The target is bacterial topoisomerase II, possibly a single domain of it.

Target sequence: MTNTIPATPDPLAGHSVMQMLDVAMSSIIGDYDDADLAPEWQWVKQMASHEHVGVKDDSAYEFTLNLAMELDAIPPALQPLITAAQQAGVNYILFYNG

Starting minibinder sequence: MSGPRLIRIHEKDVEVDGETYIAEILFVVDLETGEKQITIALINKEAKKWVLRMNEDGSNFEIKVEDEELAAKLIDLAKELIEEAKKQ

Co-folded model of the target and the binder:
């Protein structure tokens, strides 16, 4: 066990730094009529740890996916985004209807 | 369409019946209306999978725990943490 006194204070030490992407699902899979029938939305609804209730009817479909979780069976259309986000150190993706 | 939002995320470890869960709490503010929402997830830390999620008013509730006694404890914990978060 070393007795090292820190020589330089790091102002971020002890703080969590989080990065989040805000993604319209249509930017990934194109237009869709019924989000409940889109496999990508079904997967996001299953895997996301949070659902956000929209204050307007058209924003009710918002989910926050935690990229640190075990993500099983990622739909092929989402794989490039999720891989790139993980490589960039992104912690969360908020998917919204749009 | 999605409007601009401010999101704060708080996480803390909580022990229930010898297992560690991450309580992940999101504070969401709609910047156009000023409306605030709080959502919580309880994540089994070892499995890296959420087992409970809900909104502050109990809507969007879902739980993936088959043991009824454990489920009841996790529900009570989530409600307690949401009430604490509302005081923030």
């Amino acid at each position: 066990m070393t007795n090292t006194i820190p020589a330089t204070p790091d102002p971020l030490a002890g703080h969590s730094v989080m990065q989040m992407l805000d993604v319209a699902m249509s930017s990934i899979i194109g237009d869709y009529d019924d989000a409940d029938l889109a496999p990508e939305w079904q997967w996001v609804k299953q895997m996301a740890s949070h659902e956000h209730v929209g204050v307007k009817d058209d924003s009710a479909y918002e989910f926050t996916l935690n990229l640190a979780m075990e993500l099983d069976a990622i739909p092929p259309a989402l794989q490039p985004l999720i891989t790139a986000a993980q490589q960039a150190g992104v912690n969360y993706i908020l998917f919204y209807n749009g | 369409m999605s409007g601009p939002r401010l999101i704060r995320i708080h996480e803390k470890d909580v022990e229930v019946d010898g297992e560690t869960y991450i309580a992940e709490i999101l504070f969401v503010v709609d910047l156009e209306t000023g409306e605030k929402q709080i959502t919580i997830a309880l994540i089994n830390k070892e499995a890296k999978k959420w087992v409970l999620r809900m909104n502050e008013d109990g809507s969007n509730f879902e739980i993936k725990v088959e043991d009824e006694e454990l489920a009841a404890k996790l529900i009570d914990l989530a409600k307690e943490l949401i009430e604490e978060a509302k005081k923030q």

Every structure and outcome described here is computed, and none has been measured.

## Round 1: L26→F

The binder's L26, on strand 2, rests against the target's H50, H52 and T64. What does the larger, aromatic side chain of L26→F do here?

Predicted binding is essentially unchanged, so the starting design remains the running best. F26 keeps those partners and also reaches the target's Y92. The ring seems to fit, but its extra reach brings no clear benefit.

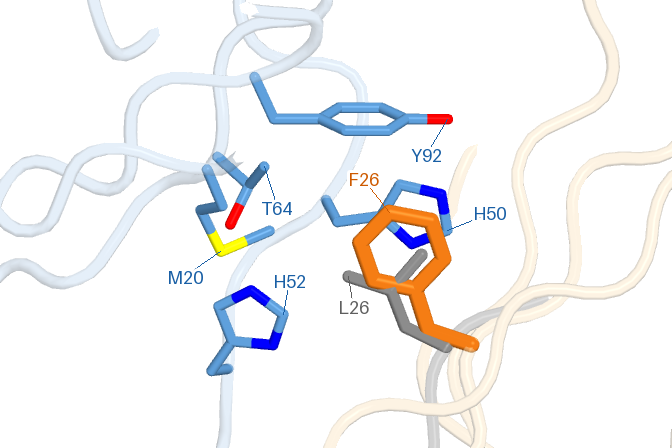
L26→F is shown with the old side chain in gray, the new one in orange, and target residues M20, H50, H52, T64 and Y92 in blue. Only one of the repeated predictions is pictured each time, with dashes for its possible hydrogen bonds; only those that persist from model to model count as bonds in the text.

## Round 2: I40→H

On binder strand 3, I40 only grazes the target's H50. How does the design respond to I40→H?

The variant underperforms badly in silico and is dropped. It cannot be placed reliably on the target, so its contacts are unknown. Since isoleucine contributes little direct contact, it may instead support the binder's fold, a job that a polar histidine could do poorly.

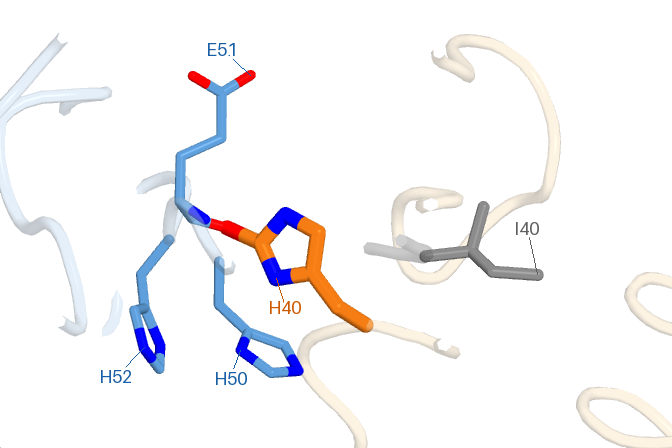
I40→H is shown near the target's H50, E51 and H52.

## Round 3: D30→F

D30, on binder strand 2, lies against the target's V55. What happens when D30→F exchanges its charge for a hydrophobic ring?

The modelled interface holds level, and the running best stays. F30 lies on the target's G54 instead, while binder M1 gains contact with target Y96 and binder K48 packs against target E70. However, the binder's Q37, A41 and R53 lose their packing against the target's V53, H50 and S49, respectively. The gains and losses may cancel.

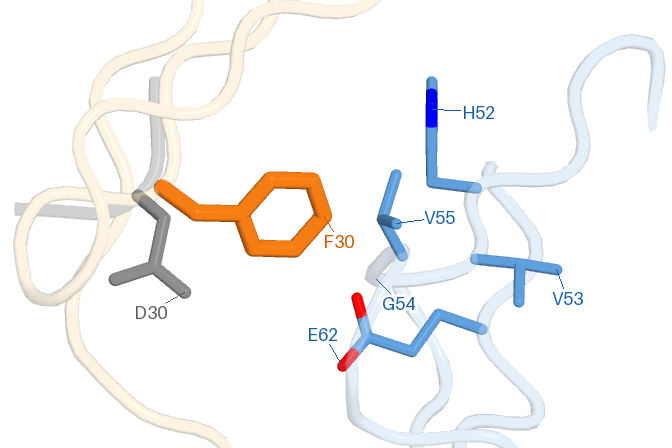
D30→F appears with the target's H52, V53, G54, V55 and E62.

## Round 4: M1→I and K48→V

The binder's M1, in the opening loop, has no lasting contact with the target. Its K48, on strand 4, leans on the target's M69 and shares a backbone-to-backbone hydrogen bond with the target's E70. What follows from M1→I together with K48→V?

The pair is predicted to destabilize the complex greatly and is not kept. No dependable binding arrangement emerges. Valine is short and branches close to the backbone, so it may fit poorly against the target's M69, but the effects of the two substitutions cannot be separated.

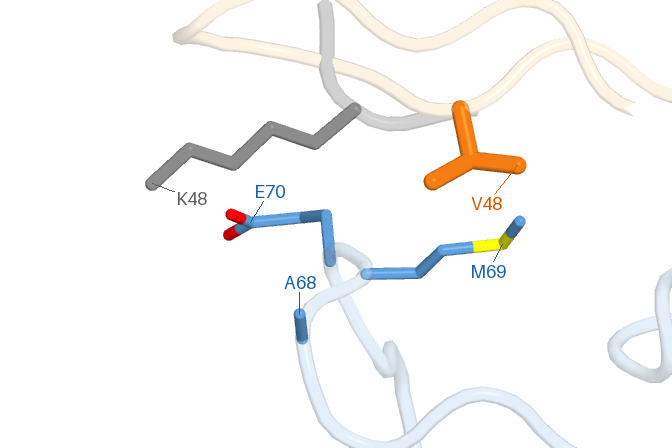
K48→V is shown beside the target's A68, M69 and E70, with the variant overlaid on the earlier design's pose.

## Round 5: I9→Y and Q37→T

I9, on binder strand 1, contacts the target's Y92. Q37, on binder strand 3, rests on the target's V53 and hydrogen-bonds to its backbone. How do I9→Y and Q37→T fare together?

The modelled interface deteriorates, and neither is carried forward. Y9 touches the target's M18 and Y92 and hydrogen-bonds to the latter, but the binder's E11 loses its own bond to that tyrosine. The shorter T37 only brushes target V53, without the backbone bond. These losses may outweigh the gains, though neither substitution can be blamed alone.

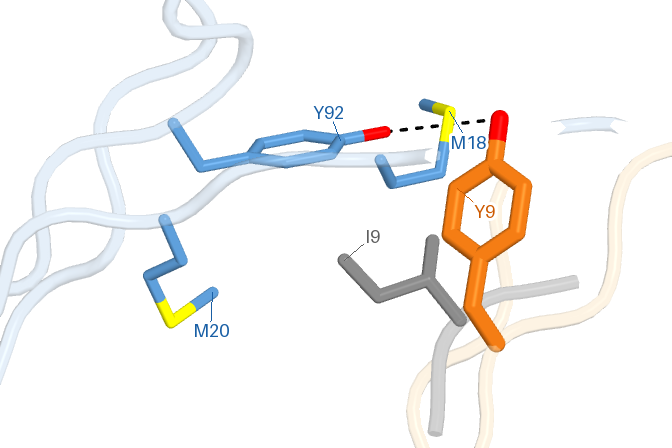
I9→Y is drawn with the target's M18, M20 and Y92.

## Round 6: R53→E

R53, on binder strand 4, hydrogen-bonds to the backbone of the target's K45 and A48 and lies against its S49. What does reversing the charge with R53→E do?

The variant is predicted to bind far more weakly and is discarded. Its position on the target is too uncertain to assign contacts. Arginine can donate hydrogen bonds to backbone carbonyl oxygens, whereas a negatively charged glutamate cannot and is probably repelled by them.

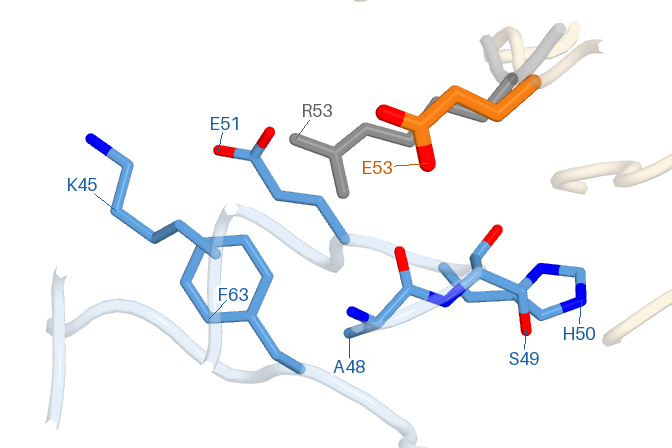
R53→E is shown among the target's K45, A48, S49, H50, E51 and F63.

## Round 7: D30→V

The running best still has D30 on strand 2, against the target's V55. Does the small hydrophobic side chain of D30→V change the prediction?

It performs about equally in silico, so aspartate stays. V30 makes no persistent contact with the target. As phenylalanine also makes little difference here, the contact with target V55 is probably dispensable.

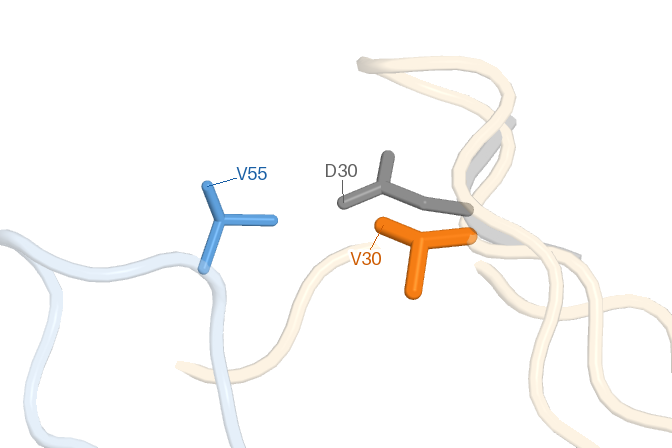
D30→V is shown with the target's V55.

## Round 8: M1→Y

M1, at the binder's N-terminus, has no regular partner on the target. What comes of M1→Y?

The predicted stability of the complex stays much the same, and the substitution is not adopted. Y1 skims the target's Y96, while binder L26 loses contact with target H52. The chain end may be too mobile for a ring to anchor it.

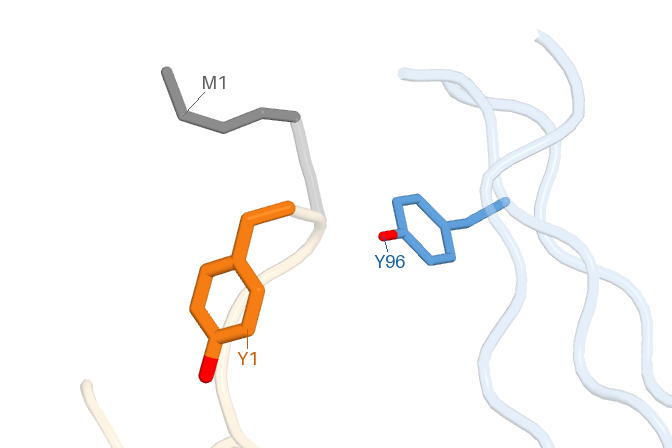
M1→Y appears near the target's Y96, with the old binder overlaid on the new pose.

## Round 9: Q37→V

On binder strand 3, Q37 both touches the target's V53 and bonds to its backbone. What is the effect of removing its amide with Q37→V?

The modelled interface is about as good as before, and the running best stands. V37 loses the bond and only grazes the target's H52. The binder's L26, A41 and R53 also lose packing against the target's T64, H50 and S49, respectively. The contacts do not explain the even result, but glutamine appears not to be essential here.

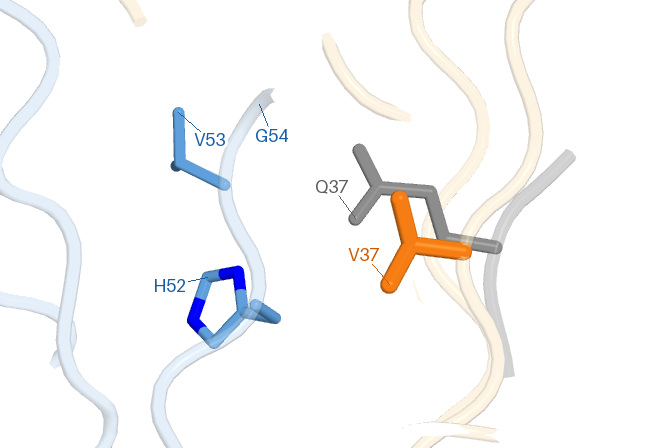
Q37→V is drawn beside the target's H52, V53 and G54.

## Round 10: K64→N

K64, in a binder loop, makes glancing contact with the target's Q46. How does the shorter, neutral side chain of K64→N compare?

Predicted binding hardly moves, and lysine is retained. N64 has no consistent target contact, and the binder's W50 loses its hydrogen bond to the backbone of target M47. Position 64 seems peripheral to the interface.

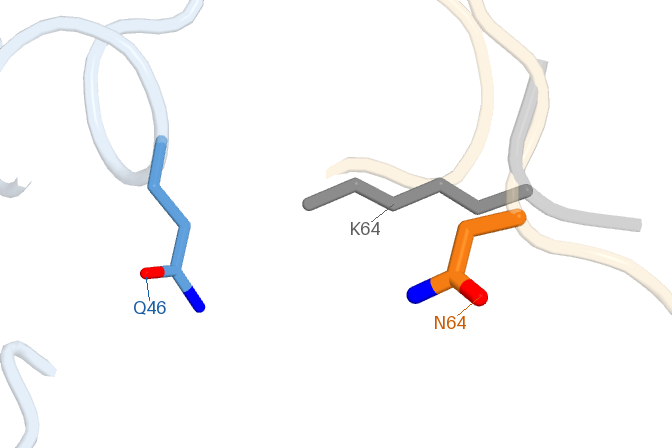
K64→N is shown with the target's Q46.

## Round 11: R5→S and K48→V

R5, on binder strand 1, forms a salt bridge with the target's E62, while K48, on binder strand 4, meets the target's M69 and the backbone of its E70. What results from combining R5→S with K48→V?

The design underperforms severely in silico and is set aside, with no trustworthy pose from which to read contacts. Serine cannot form the salt bridge, which may matter. K48→V also features in the large loss of round 4, so valine is a suspect, although neither round tests it alone.

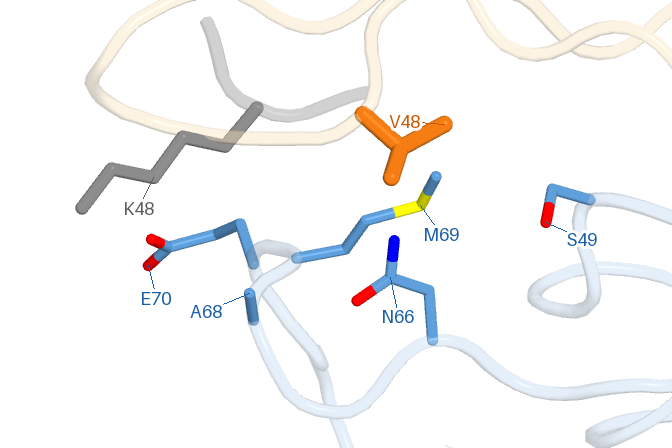
K48→V is shown with the target's S49, N66, A68, M69 and E70, the variant being superimposed on the earlier design's pose.

## Round 12: I9→V and K49→R

Binder I9, on strand 1, touches the target's Y92. Binder K49, on strand 4, lies along the target's E70 and forms a salt bridge with its D72. What do I9→V and K49→R do together?

The variant roughly matches the running best in silico and does not replace it. Both new residues keep their predecessors' contacts, though binder L26 slips off target H52. Each substitution preserves the chemistry of its position, which probably explains the tie.

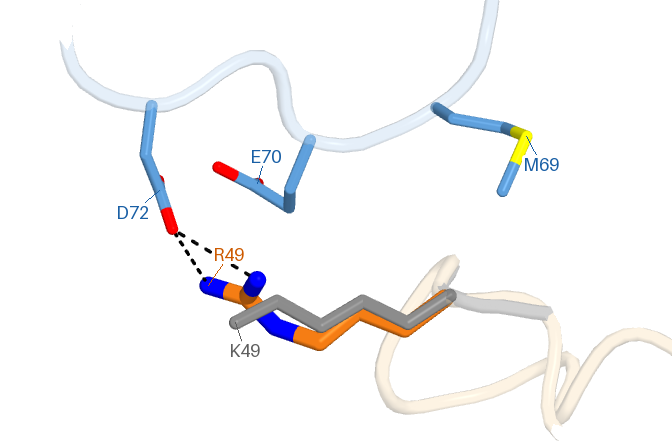
K49→R appears alongside the target's M69, E70 and D72.

## Round 13: E35→K and K48→L

E35, on binder strand 3, just brushes the target's V55. K48, on binder strand 4, rests on the target's M69 and pairs its backbone with that of target E70. How does the complex respond to E35→K with K48→L?

The pair is predicted to stabilize the complex greatly, and this design becomes the running best. L48 keeps both interactions, while K35 only skims the target's V53. Binder E24 loses packing against target Y92, as does binder L26 against target H52 and T64.

The contacts alone do not explain the gain. Leucine may suit the hydrophobic methionine better than lysine does, while reaching farther than valine. K35 could also favor the negatively charged target as a whole, so neither substitution can take sole credit.

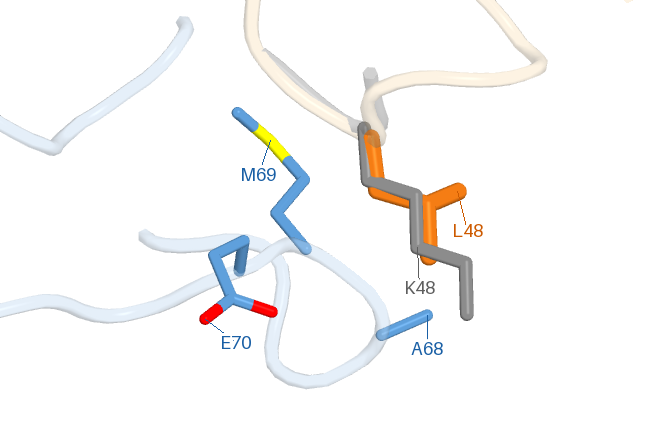
K48→L is drawn with the target's A68, M69 and E70.

## Round 14: R53→K

In the new running best, R53 on strand 4 hydrogen-bonds to the backbone of the target's K45 and A48. What happens with R53→K, which keeps the positive charge?

The variant is predicted to bind more tightly, so K53 joins K35 and L48 in the running best. Lysine preserves the backbone bonds. Elsewhere, binder Q37 gains contact with target H52, and binder W50 loses its packing against target S49. Together with round 6, this suggests that the site favors a positive hydrogen-bond donor, and lysine's compact tip may fit it more easily.

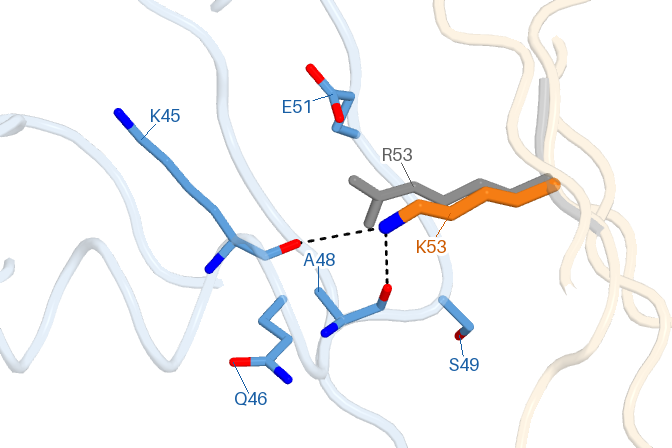
R53→K is shown among the target's K45, Q46, A48, S49 and E51.

## Round 15: L26→F

L26, on binder strand 2, now rests only on the target's H50. How does L26→F fare in this background?

It underperforms in silico, and leucine stays. F26 contacts the target's H50, T64 and Y92, while binder A41 gains target H50 and binder K53 gains target S49. These added contacts do not account for the decline. The same substitution is neutral in round 1, so tolerance for the ring may depend on how the rest of the binder sits.

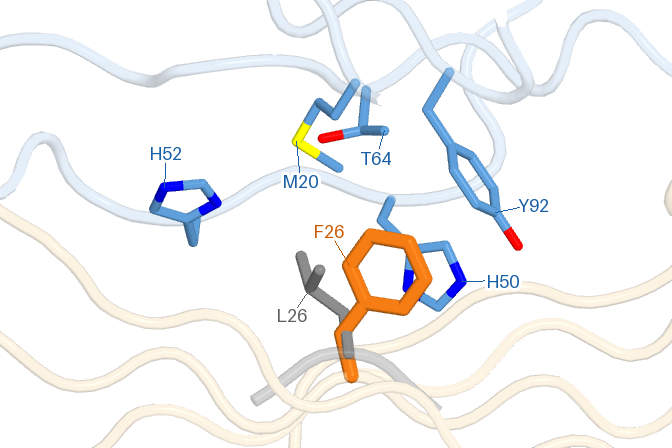
L26→F appears with the target's M20, H50, H52, T64 and Y92.

## Round 16: E11→R

E11, on binder strand 1, hydrogen-bonds to the target's Y92. What does the charge reversal E11→R bring?

Predicted binding is about the same, and the running best is unchanged. R11 gives up the bond and makes only faint contact with the target's S16, M18 and Y92. Neither the bond nor the negative charge seems critical.

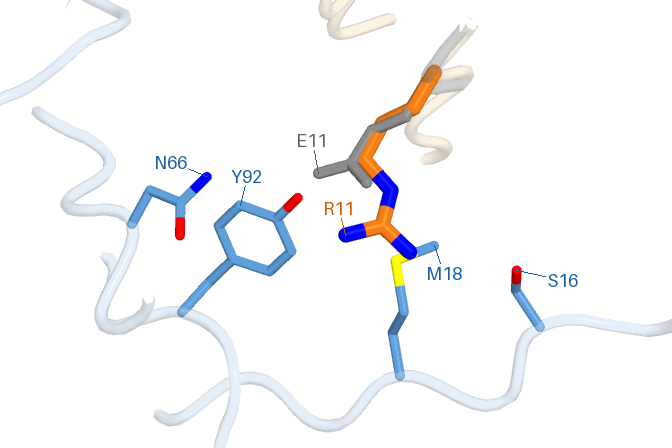
E11→R is drawn near the target's S16, M18, N66 and Y92.

## Round 17: M1→Q

In the running best, the N-terminal M1 lightly touches the target's K56. Does the polar side chain of M1→Q make a difference?

The modelled interface holds steady, and methionine remains. Q1 merely brushes the target's K56 and Y96. As with tyrosine in round 8, the terminus seems too loosely engaged to contribute much.

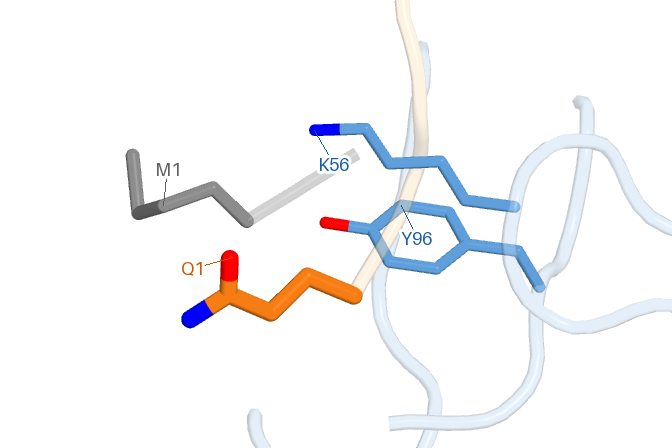
M1→Q is shown with the target's K56 and Y96.

## Round 18: E11→L and V29→E

Binder E11, on strand 1, bonds to the target's Y92, while binder V29, on strand 2, has no sustained target contact. What is the result of E11→L with V29→E?

The variant performs on a par with the running best in silico, and neither substitution is kept. L11 trades the hydrogen bond for contact with the target's M18, E29 finds no lasting partner, and binder E24 gains a backbone hydrogen bond with target H50. The new interactions may offset the lost one.

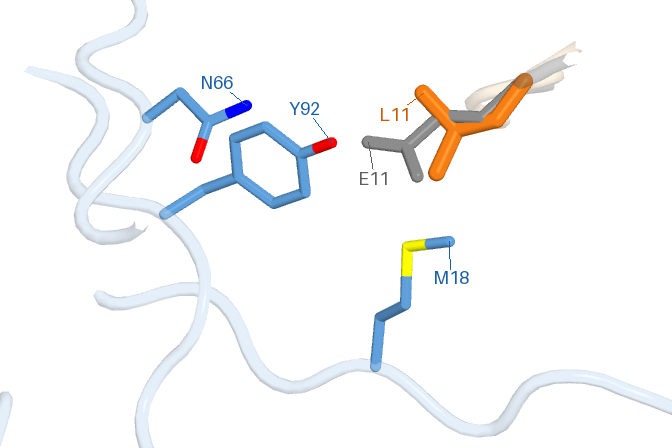
E11→L appears beside the target's M18, N66 and Y92.

## The overall best design

The best design carries E35→K, K48→L and R53→K. It far outperforms the starting design in silico, and its interface is predicted with confidence.

Final sequence: MSGPRLIRIHEKDVEVDGETYIAEILFVVDLETGKKQITIALINKEALKWVLKMNEDGSNFEIKVEDEELAAKLIDLAKELIEEAKKQ

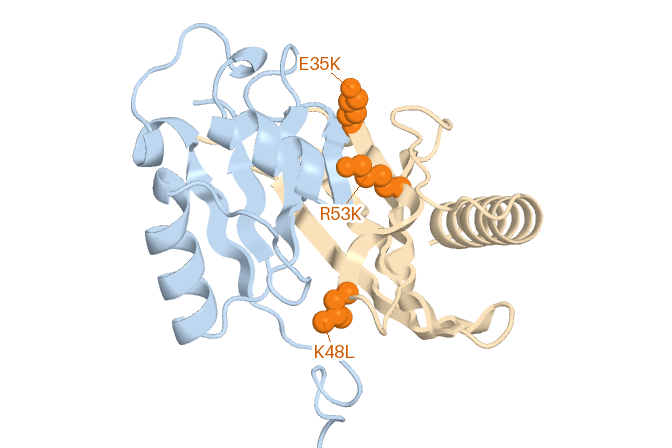
The final complex is shown with the target in pale blue, the binder in pale orange, and the side chains that differ from the start as orange spheres.

## What this target wants from a binder

The predictions point most clearly to binder strand 4. At position 53 they favor a positive hydrogen-bond donor for the backbone of the target's K45 and A48, with lysine ahead of arginine. They favor leucine at 48, against the target's M69, in combination with lysine at 35 on strand 3. At 49, either lysine or arginine maintains the salt bridge to target D72.

The modelled interface also rests on residues never varied alone, whose importance is inferred from their contacts. Binder E24 hydrogen-bonds to the target's S49, H50, N66 and Y92, and binder T39 to its H50. Binder R5 pairs with the target's acidic D22 and E62, while binder W50 lies on target M69 and bonds to nearby backbone. The binder's aliphatic I7, I9, L26 and V28 cover the target's M20, Y92, H50 and H52, respectively.

The predictions disfavor glutamate at binder position 53, histidine at 40 and, in the final background, phenylalanine at 26. They also disfavor both combinations containing valine at 48, and tyrosine at 9 paired with threonine at 37. Single substitutions at 1, 11, 30, 37 and 64 change little, and added contacts alone are a poor guide to tighter predicted binding.